Student: The target here is the regulatory protein Spx from Limosilactobacillus, and the binder is a nanobody. I number each chain sequentially from its first residue.
Target sequence: MVNLFFHTNDPSKRKAVQWLTQHGITVSQRNIEKEPLTTPEILDLLALSTDGTDDLISKRSHDTKALQMDARNLTINQLAQAIEKSPHILRNPIIFNDHKMVTGFDQEKMGVFISKHQRRLELNRLLANLKKGTPQVQTELI
Starting nanobody: QVQLVESGGGLVQVGGSLRLSCVVSGSDSDFIFVGWYRQAPGKRREMVADIGLRDRTYYAGSVKGRFTISRDNAKKTSYLQMNNVKPEDTGVYYCRLRAEEPYWGQGTQVTVSS

Predicted starting complex, target first:
Amino acid sequence: MVNLFFHTNDPSKRKAVQWLTQHGITVSQRNIEKEPLTTPEILDLLALSTDGTDDLISKRSHDTKALQMDARNLTINQLAQAIEKSPHILRNPIIFNDHKMVTGFDQEKMGVFISKHQRRLELNRLLANLKKGTPQVQTELI
Amino acid sequence: QVQLVESGGGLVQVGGSLRLSCVVSGSDSDFIFVGWYRQAPGKRREMVADIGLRDRTYYAGSVKGRFTISRDNAKKTSYLQMNNVKPEDTGVYYCRLRAEEPYWGQGTQVTVSS
């Protein structure tokens, strides 16, 4: 199961939901325009981000541009408060579990939500298909 | 069919300790954003403590250093340890889970007596 926070039902959000559904991954969706994030929740998402604010902040948003004009000295807490008042500062969607996060839709990054076991099964299936094209028998299987 | 059940409320003397528990059932979610709120008579419901991703915690200033939020993800249970309680800690304490929508328990009464 993954969580998906969104402020806009844009193509990236729709593609992310579709991709998760196609992979049999249950998604809990939250419209953060209707149920706004709290400052603690925003701080948690920032702490989960591997690229800091660049993972979470939309560079194209009008509200982000306004923030940058005012905000060379923003603390993390001040940033979180700004996001609480204006969720469009955030990239859309935000897809996460307790350990991993992807923002926007990036099909290659979405693979982090597929279990290691499932990835190994798909890799083994791919390798088996490639071996059908070569008649040699491999005895060094792991 | 998400259910939140609080327990552990009651009477406690000033300076004493009390431990509240909240058991979450009926949710397959990863139990990420859990909090405790309270409502004193005649006042608005206020945040007391939150626990979120990777067990990060946040406290209201009035309880910081006296209260500790924790959880056991295996039991889907959140705890609020209340130490050195004061009369202003009196109120109904609510457990909250923030998932696809906010879920609340029915509340447990805490009364601090002199």
């Amino acid at each position: 199961m993954v969580n998906l926070f969104f402020h806009t039902n844009d193509p990236s959000k729709r593609k992310a939901v579709q991709w998760l559904t196609q992979h049999g991954i249950t998604v809990s969706q939250r419209n953060i325009e209707k149920e706004p994030l709290t400052t603690p929740e925003i701080l948690d998402l920032l702490a989960l981000s591997t690229d800091g604010t660049d993972d979470l902040i939309s560079k194209r948003s009008h509200d982000t541009k306004a923030l940058q004009m005012d905000a060379r000295n923003l603390t993390i807490n001040q940033l979180a408060q700004a996001i609480e008042k204006s969720p469009h500062i955030l990239r859309n969607p935000i897809i996460f579990n307790d350990h991993k996060m992807v923002t926007g839709f990036d099909q290659e990054k979405m693979g982090v939500f597929i279990s290691k076991h499932q990835r190994r099964l798909e890799l083994n299936r791919l390798l088996a298909n490639l071996k059908k094209g070569t008649p040699q028998v491999q005895t060094e299987l792991i | 069919q998400v259910q939140l059940v609080e327990s552990g409320g009651g009477l406690v003397q000033v300076g004493g300790s009390l431990r509240l528990s909240c058991v979450v059932s009926g949710s397959d979610s990863d139990f990420i954003f859990v909090g405790w709120y309270r409502q004193a008579p005649g006042k608005r419901r206020e945040m007391v403590a939150d626990i979120g991703l990777r067990d990060r915690t946040y406290y209201a200033g009035s309880v910081k250093g006296r209260f500790t939020i924790s959880r056991d993800n295996a039991k889907k249970t959140s705890y609020l340890q209340m130490n050195n309680v004061k009369p202003e800690d009196t109120g109904v304490y609510y457990c909250r889970l923030r998932a696809e929508e906010p879920y609340w328990g029915q509340g447990t009464q805490v009364t601090v007596s002199s």
How does the starting design sit on the target?

Tutor: All three CDRs touch the target. In CDR1, the binder's D30 hydrogen-bonds to target N3, I32 packs on target F96, and F33 reaches target F5, E41, D44 and F96. In CDR2, L53 packs among target D44, L45, L48, F96 and D98, while its backbone hydrogen-bonds to D44. R56 packs on target A47 and Y58 on P40. In CDR3, R98 forms salt bridges with target E35 and E41, though target R30, also positive, lies close by. The backbone of E100 hydrogen-bonds to target S28, and P102 packs on E35. Keep in mind that a structure prediction model supplies both the poses and the verdicts on binding, so nothing here is measured.

Student: Take D30L/R56Y. Is it favourable or unfavourable for binding?

Tutor: Unfavourable, by prediction; the baseline stays the starting design. D30 gives a hydrogen bond to target N3 and R56 packs on A47, but the model can't place either new side chain reliably. Leucine can't make a side-chain hydrogen bond, which may be part of the cost, though the two mutations aren't separated.

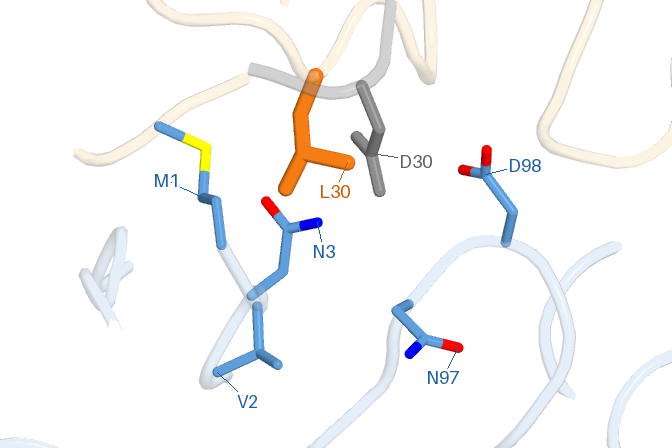
D30L in close-up, with the old side chain gray, the new one orange and target residues M1, V2, N3, N97 and D98 blue. Throughout, dashed lines are the polar contacts of just the one model drawn; the text counts only contacts that most of the models share.

Student: Would the I32L/R56Y mutant bind better or worse than that baseline?

Tutor: Worse, according to the model, so the starting design remains the baseline. I32 packs on target F96 and R56 on A47; neither replacement settles into a trustworthy position. Leucine is as greasy as isoleucine, so the tyrosine at 56 may matter more, but that is only a suspicion.

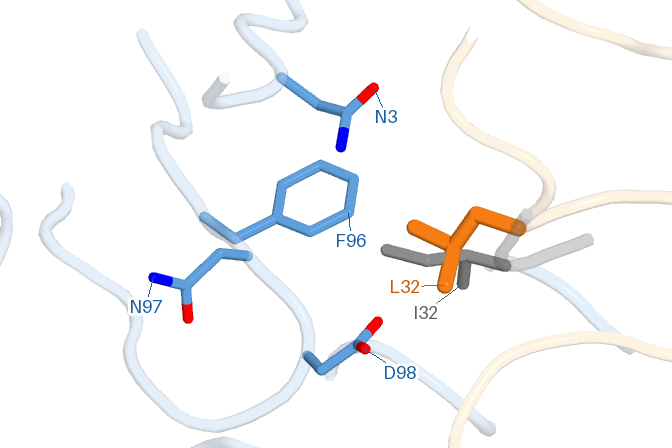
I32L in close-up, near target residues N3, F96, N97 and D98.

Student: Should S29F/E100S help the binder engage the target?

Tutor: Yes, it is expected to help, and this mutant becomes the baseline. The contacts don't explain why. F29 only grazes target M1, just as S29 does, and S100 lightly touches S28, Q29 and R30 where E100 has a backbone hydrogen bond to S28. The credit can't be split between the two mutations.

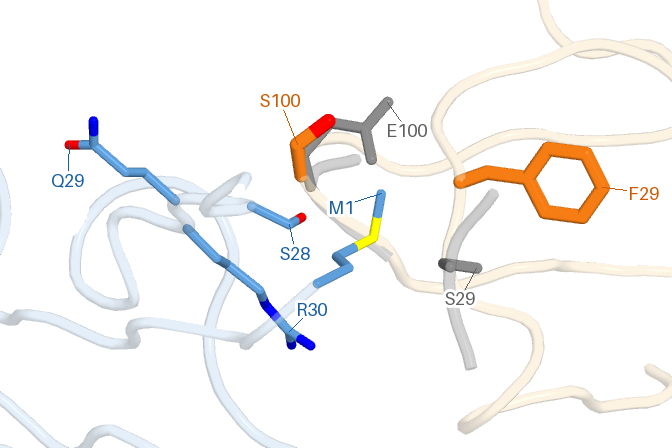
S29F and E100S in close-up, with target residues M1, S28, Q29 and R30.

Student: Now R54N/E101R on the new baseline: favourable or unfavourable?

Tutor: Unfavourable in the computed ranking, and the baseline holds. Residue 54 lies loosely against target D98 and H99 whether it is arginine or asparagine, and residue 101 has no steady contact either way. Losing a positive charge near the acidic D98 could cost something, but the contacts themselves show no clear cause.

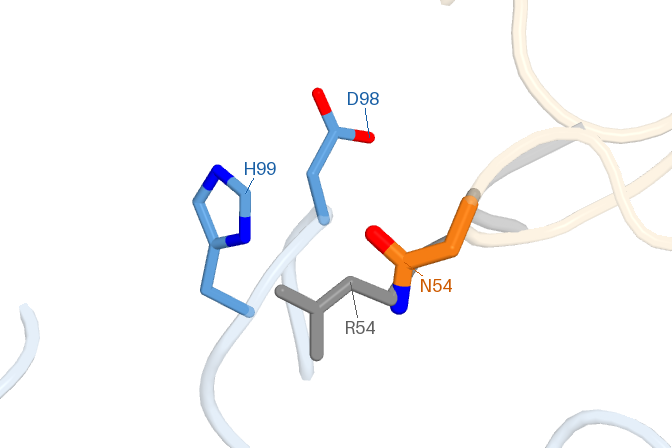
R54N in close-up, beside target residues D98 and H99.

Student: L53F/Y58F swaps in two phenylalanines. Is the mutant better or worse than the baseline?

Tutor: Worse, the model predicts, so it isn't carried forward. F53 keeps its backbone hydrogen bond to target D44 but no longer packs on D98. F58 still packs on P40, yet loses Y58's hydrogen bond to D44 and its packing on L43 and D44. F33 also stops packing on D44, and R98 on E41. The missing tyrosine hydroxyl plausibly accounts for the lost hydrogen bond.

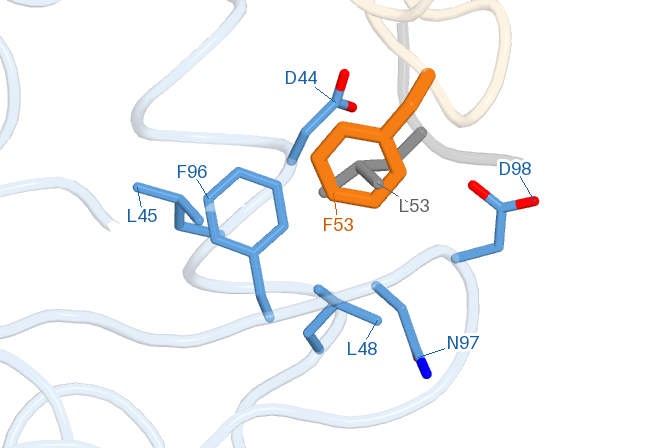
L53F in close-up, among target residues D44, L45, L48, F96, N97 and D98.

Student: Would I32R/R54K help engagement?

Tutor: No, it is predicted to hinder it badly, and the baseline is unchanged. I32 now only brushes target N3, and R54 lies lightly against D98 and H99; with the mutations, neither side chain has a dependable placement. Lysine keeps the positive charge at 54, so the bulky, charged arginine at 32 is the likelier problem, though the pair is tested only together.

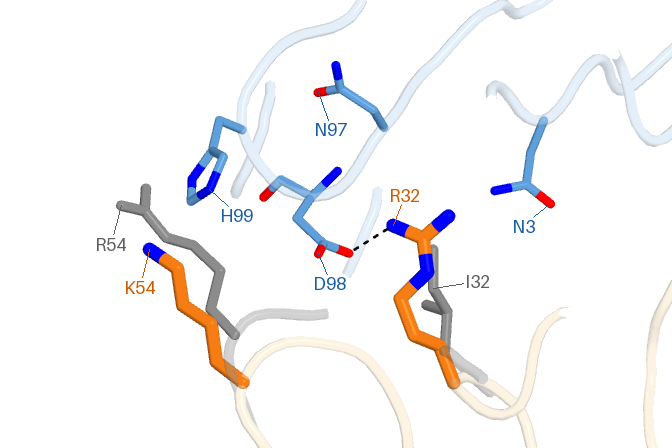
I32R and R54K in close-up, with target residues N3, N97, D98 and H99.

Student: And D50S/S100L: favourable or not?

Tutor: Strongly unfavourable, as modelled, so the baseline stands. D50 packs on target P40, while S100 makes light contact with S28, Q29 and R30. Neither replacement is placed with confidence. A greasy leucine may suit that polar stretch poorly, but the loss of D50 could equally be to blame.

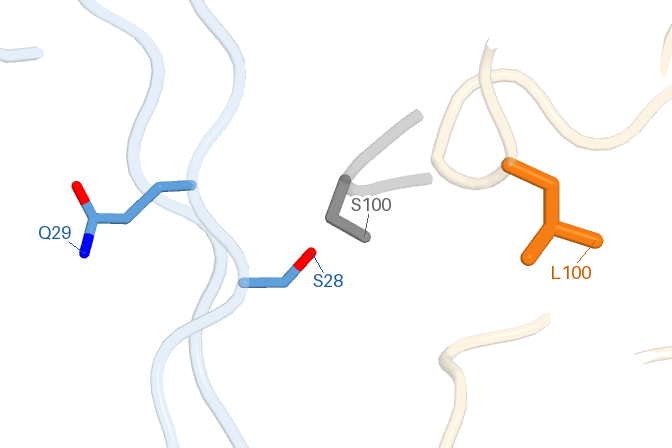
S100L in close-up, the variant laid onto the earlier design's pose, near target residues S28 and Q29.

Student: F33R/G52F puts a charge in CDR1 and a large ring in CDR2. Better or worse than the baseline?

Tutor: Far worse in the prediction, and the baseline doesn't move. F33 packs on target F5, E41, D44 and F96, while G52 just grazes D44; both new side chains lack a reliable position. Arginine might be drawn to the acids, but it can't replace phenylalanine's aromatic packing on F5 and F96, which is a reasonable guess at the damage.

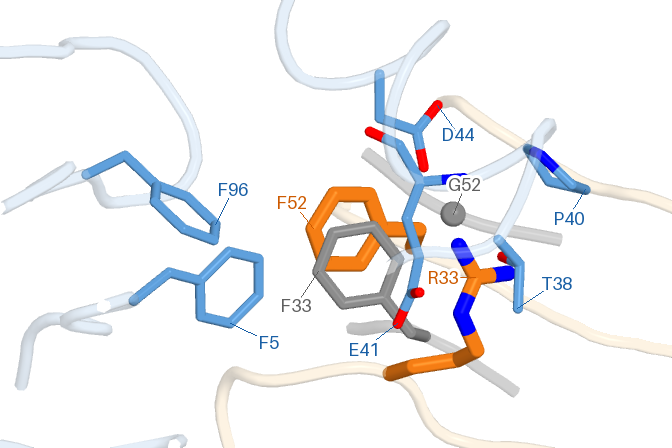
F33R and G52F in close-up, with target residues F5, T38, P40, E41, D44 and F96.

Student: Is L53I/S100R likely to help?

Tutor: Engagement looks essentially unaffected by the model's estimate, so the baseline is kept. I53 retains the backbone hydrogen bond to target D44 and the packing on D44, L48, F96 and D98, and adds L45. R100 still touches S28 and Q29 lightly, but not R30. Isoleucine is about as large and greasy as leucine, which fits the small change.

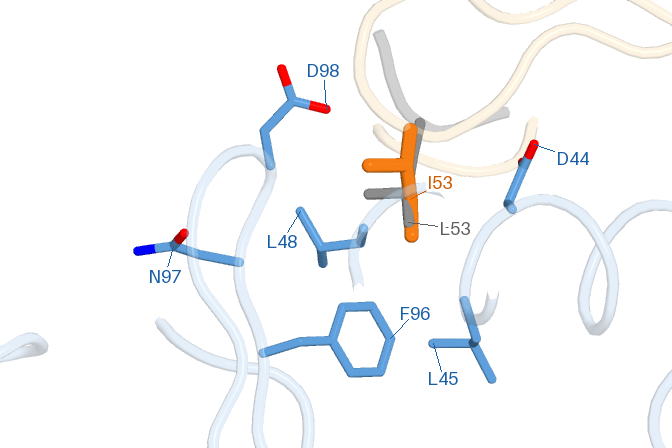
L53I in close-up, among target residues D44, L45, L48, F96, N97 and D98.

Student: R54N comes back, this time as R54N/P102S. Favourable or unfavourable?

Tutor: Favourable, and by a wide margin in the predictions; this mutant is the new baseline. N54's side chain now hydrogen-bonds to the backbone of target D98. P102 packs on E35, whereas S102 hydrogen-bonds to it through both backbone and side chain. D30 also packs on N3, and the backbones of R98 and A99 hydrogen-bond to target R30. Since R54N does poorly alongside E101R, P102S may be the main source of the gain, with serine offering E35 a hydroxyl that proline lacks.

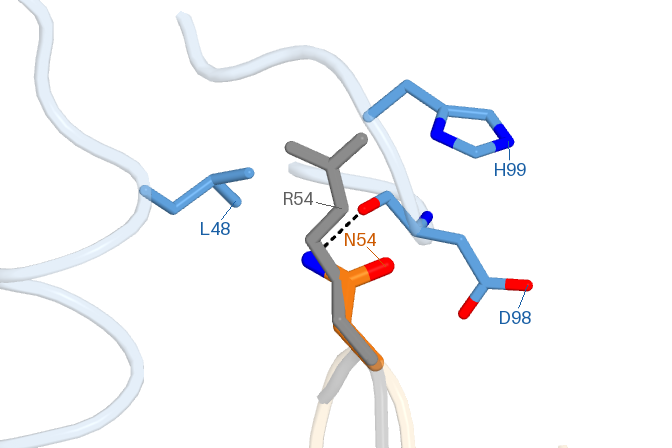
R54N in close-up, with target residues L48, D98 and H99.

Student: Against that baseline, is D30N/G52H better or worse?

Tutor: Worse, on the computed ranking, so it is dropped. N30 reproduces D30's contacts with target M1 and N3. H52 gains a hydrogen bond to D44 and packing on P40, E41 and D44, where G52 only grazes D44. Yet L53 loses its backbone hydrogen bond to D44, R56 its packing on D44, and R98 its backbone hydrogen bond to R30. Histidine's bulk may be crowding its neighbours.

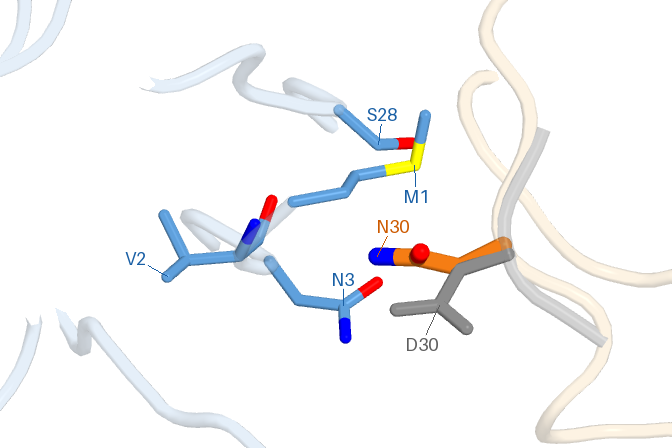
D30N in close-up, near target residues M1, V2, N3 and S28.

Student: Would D30S/N54R, which restores the arginine at 54, help engagement?

Tutor: Yes, it should help according to the model, and it becomes the baseline. S30 keeps the hydrogen bond to target N3 but gives up packing on M1 and N3. R54's side chain hydrogen-bonds to the backbone of D98, as N54's does, and D28 now packs on T26. Arginine's positive charge near D98 may add to the gain, though D30S could contribute too.

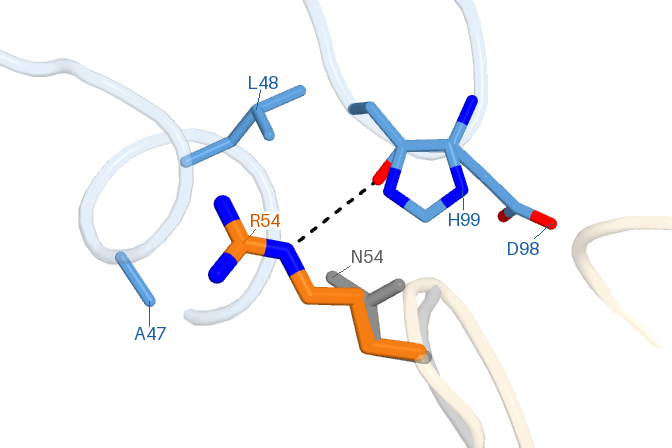
N54R in close-up, with target residues A47, L48, D98 and H99.

Student: Y53 could offer both a ring and a hydroxyl. Is L53Y/S100N favourable?

Tutor: No, it is highly unfavourable by prediction, and the baseline stays. Y53 keeps the backbone hydrogen bond to target D44, and its side chain gains hydrogen bonds to the backbones of N97, D98 and H99. But it loses packing on D44, L45 and F96. N100 touches its surroundings as lightly as S100. Elsewhere, R56 loses packing on D44, and R98 and A99 lose their backbone hydrogen bonds to R30. The larger, more polar tyrosine seems a poor replacement for leucine's greasy packing.

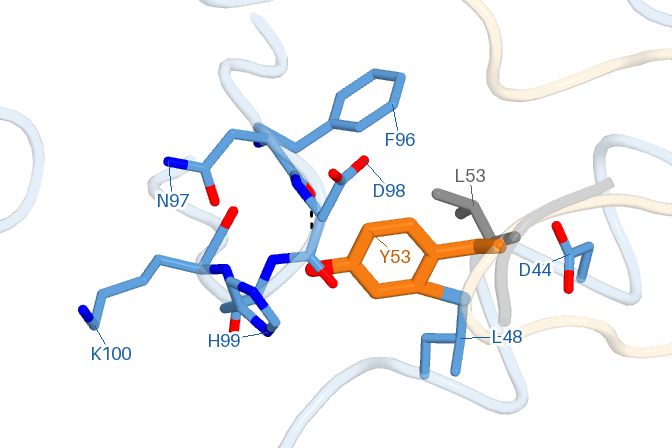
L53Y in close-up, among target residues D44, L48, F96, N97, D98, H99 and K100.

Student: F29S/A99P: better or worse than the baseline?

Tutor: Much worse, the model expects, so neither mutation is kept. Residue 29 grazes target M1 either way. P99 loses A99's backbone hydrogen bond to R30, keeping only light contact with S28 and R30. D50 gains packing on P40 and R98 on R30, while D28 loses T26 and R98 loses T38. Proline's rigid ring, which limits backbone hydrogen bonding, is the likelier culprit.

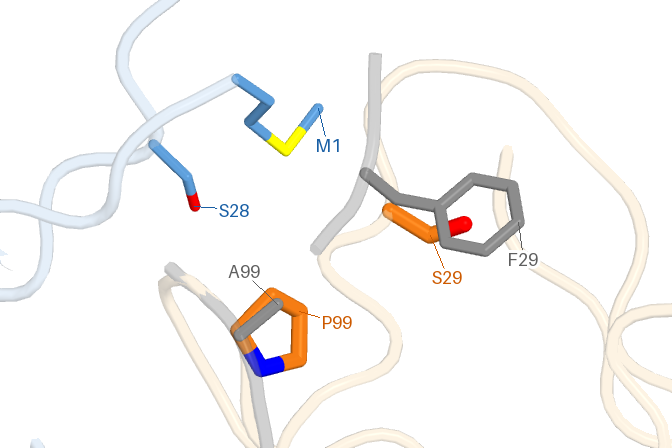
F29S and A99P in close-up, with target residues M1 and S28.

Student: Does L53Q/R56H help or hinder?

Tutor: It should hinder engagement severely, in the model's view, and the baseline is retained. Q53 keeps the backbone hydrogen bond to target D44 but loses all of L53's packing. H56 trades packing on D44 and A47 for packing on L43 and a hydrogen bond to D44. I32 gains F5 and R54 gains L48, but D28 loses T26, F33 loses F96, and Y58 loses its hydrogen bond to D44. A polar side chain at 53 probably suits this greasy patch badly.

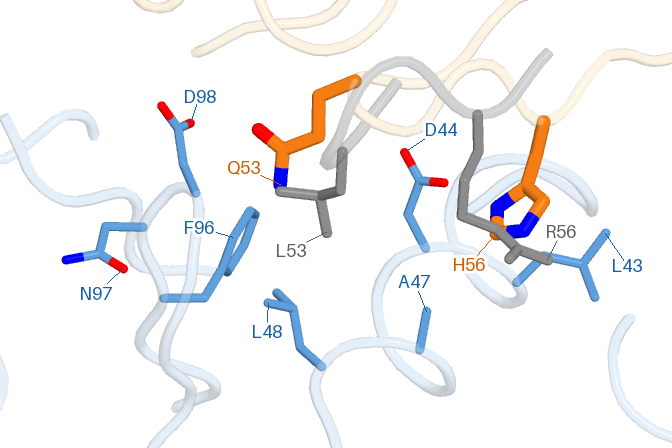
L53Q and R56H in close-up, among target residues L43, D44, A47, L48, F96, N97 and D98.

Student: So which design comes out on top?

Tutor: The D30S/N54R mutant, which is predicted to bind far better than the starting design. It differs from the start by S29F, D30S, E100S and P102S, with R54 back in place.
Best design: QVQLVESGGGLVQVGGSLRLSCVVSGSDFSFIFVGWYRQAPGKRREMVADIGLRDRTYYAGSVKGRFTISRDNAKKTSYLQMNNVKPEDTGVYYCRLRASESYWGQGTQVTVSS

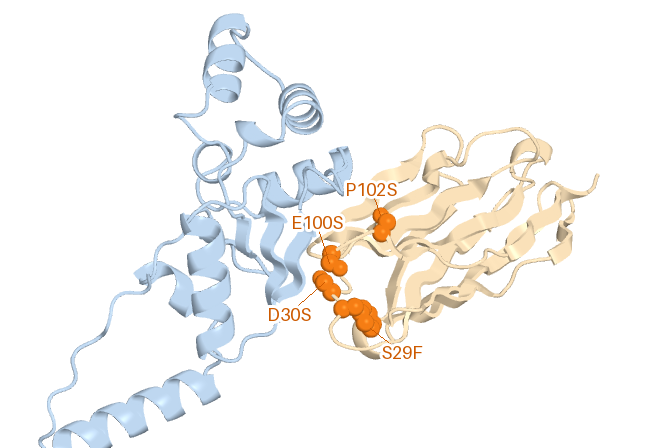
The whole final complex, target pale blue and binder pale orange, with the side chains that differ from the start as orange spheres.

Student: What does this target want from a binder, then?

Tutor: The predictions favor a greasy centre ringed by polar and charged contacts. At 53, leucine packs among target D44, L45, L48, F96 and D98; isoleucine looks equivalent, while phenylalanine, tyrosine and glutamine all appear in losing pairs. At 33, an aromatic side chain suits F5 and F96, and arginine appears in a heavy loss. Y58 is worth keeping for its hydrogen bond to D44.

Around that centre, R98 pairs with target E35 and E41, and R96 with E35; neither arginine is varied, so their value is inferred from contacts alone. Serine at 102 suits E35, arginine at 54 suits the D98 region, and a small polar residue at 30 can hold N3. R56 looks worth keeping, since tyrosine and histidine there appear only in losing pairs.

The predictions also advise against proline at 99, bulk at 52 and arginine at 32. Most of these lessons come from paired mutations, so they remain tentative, and whether the best design truly binds is unknown.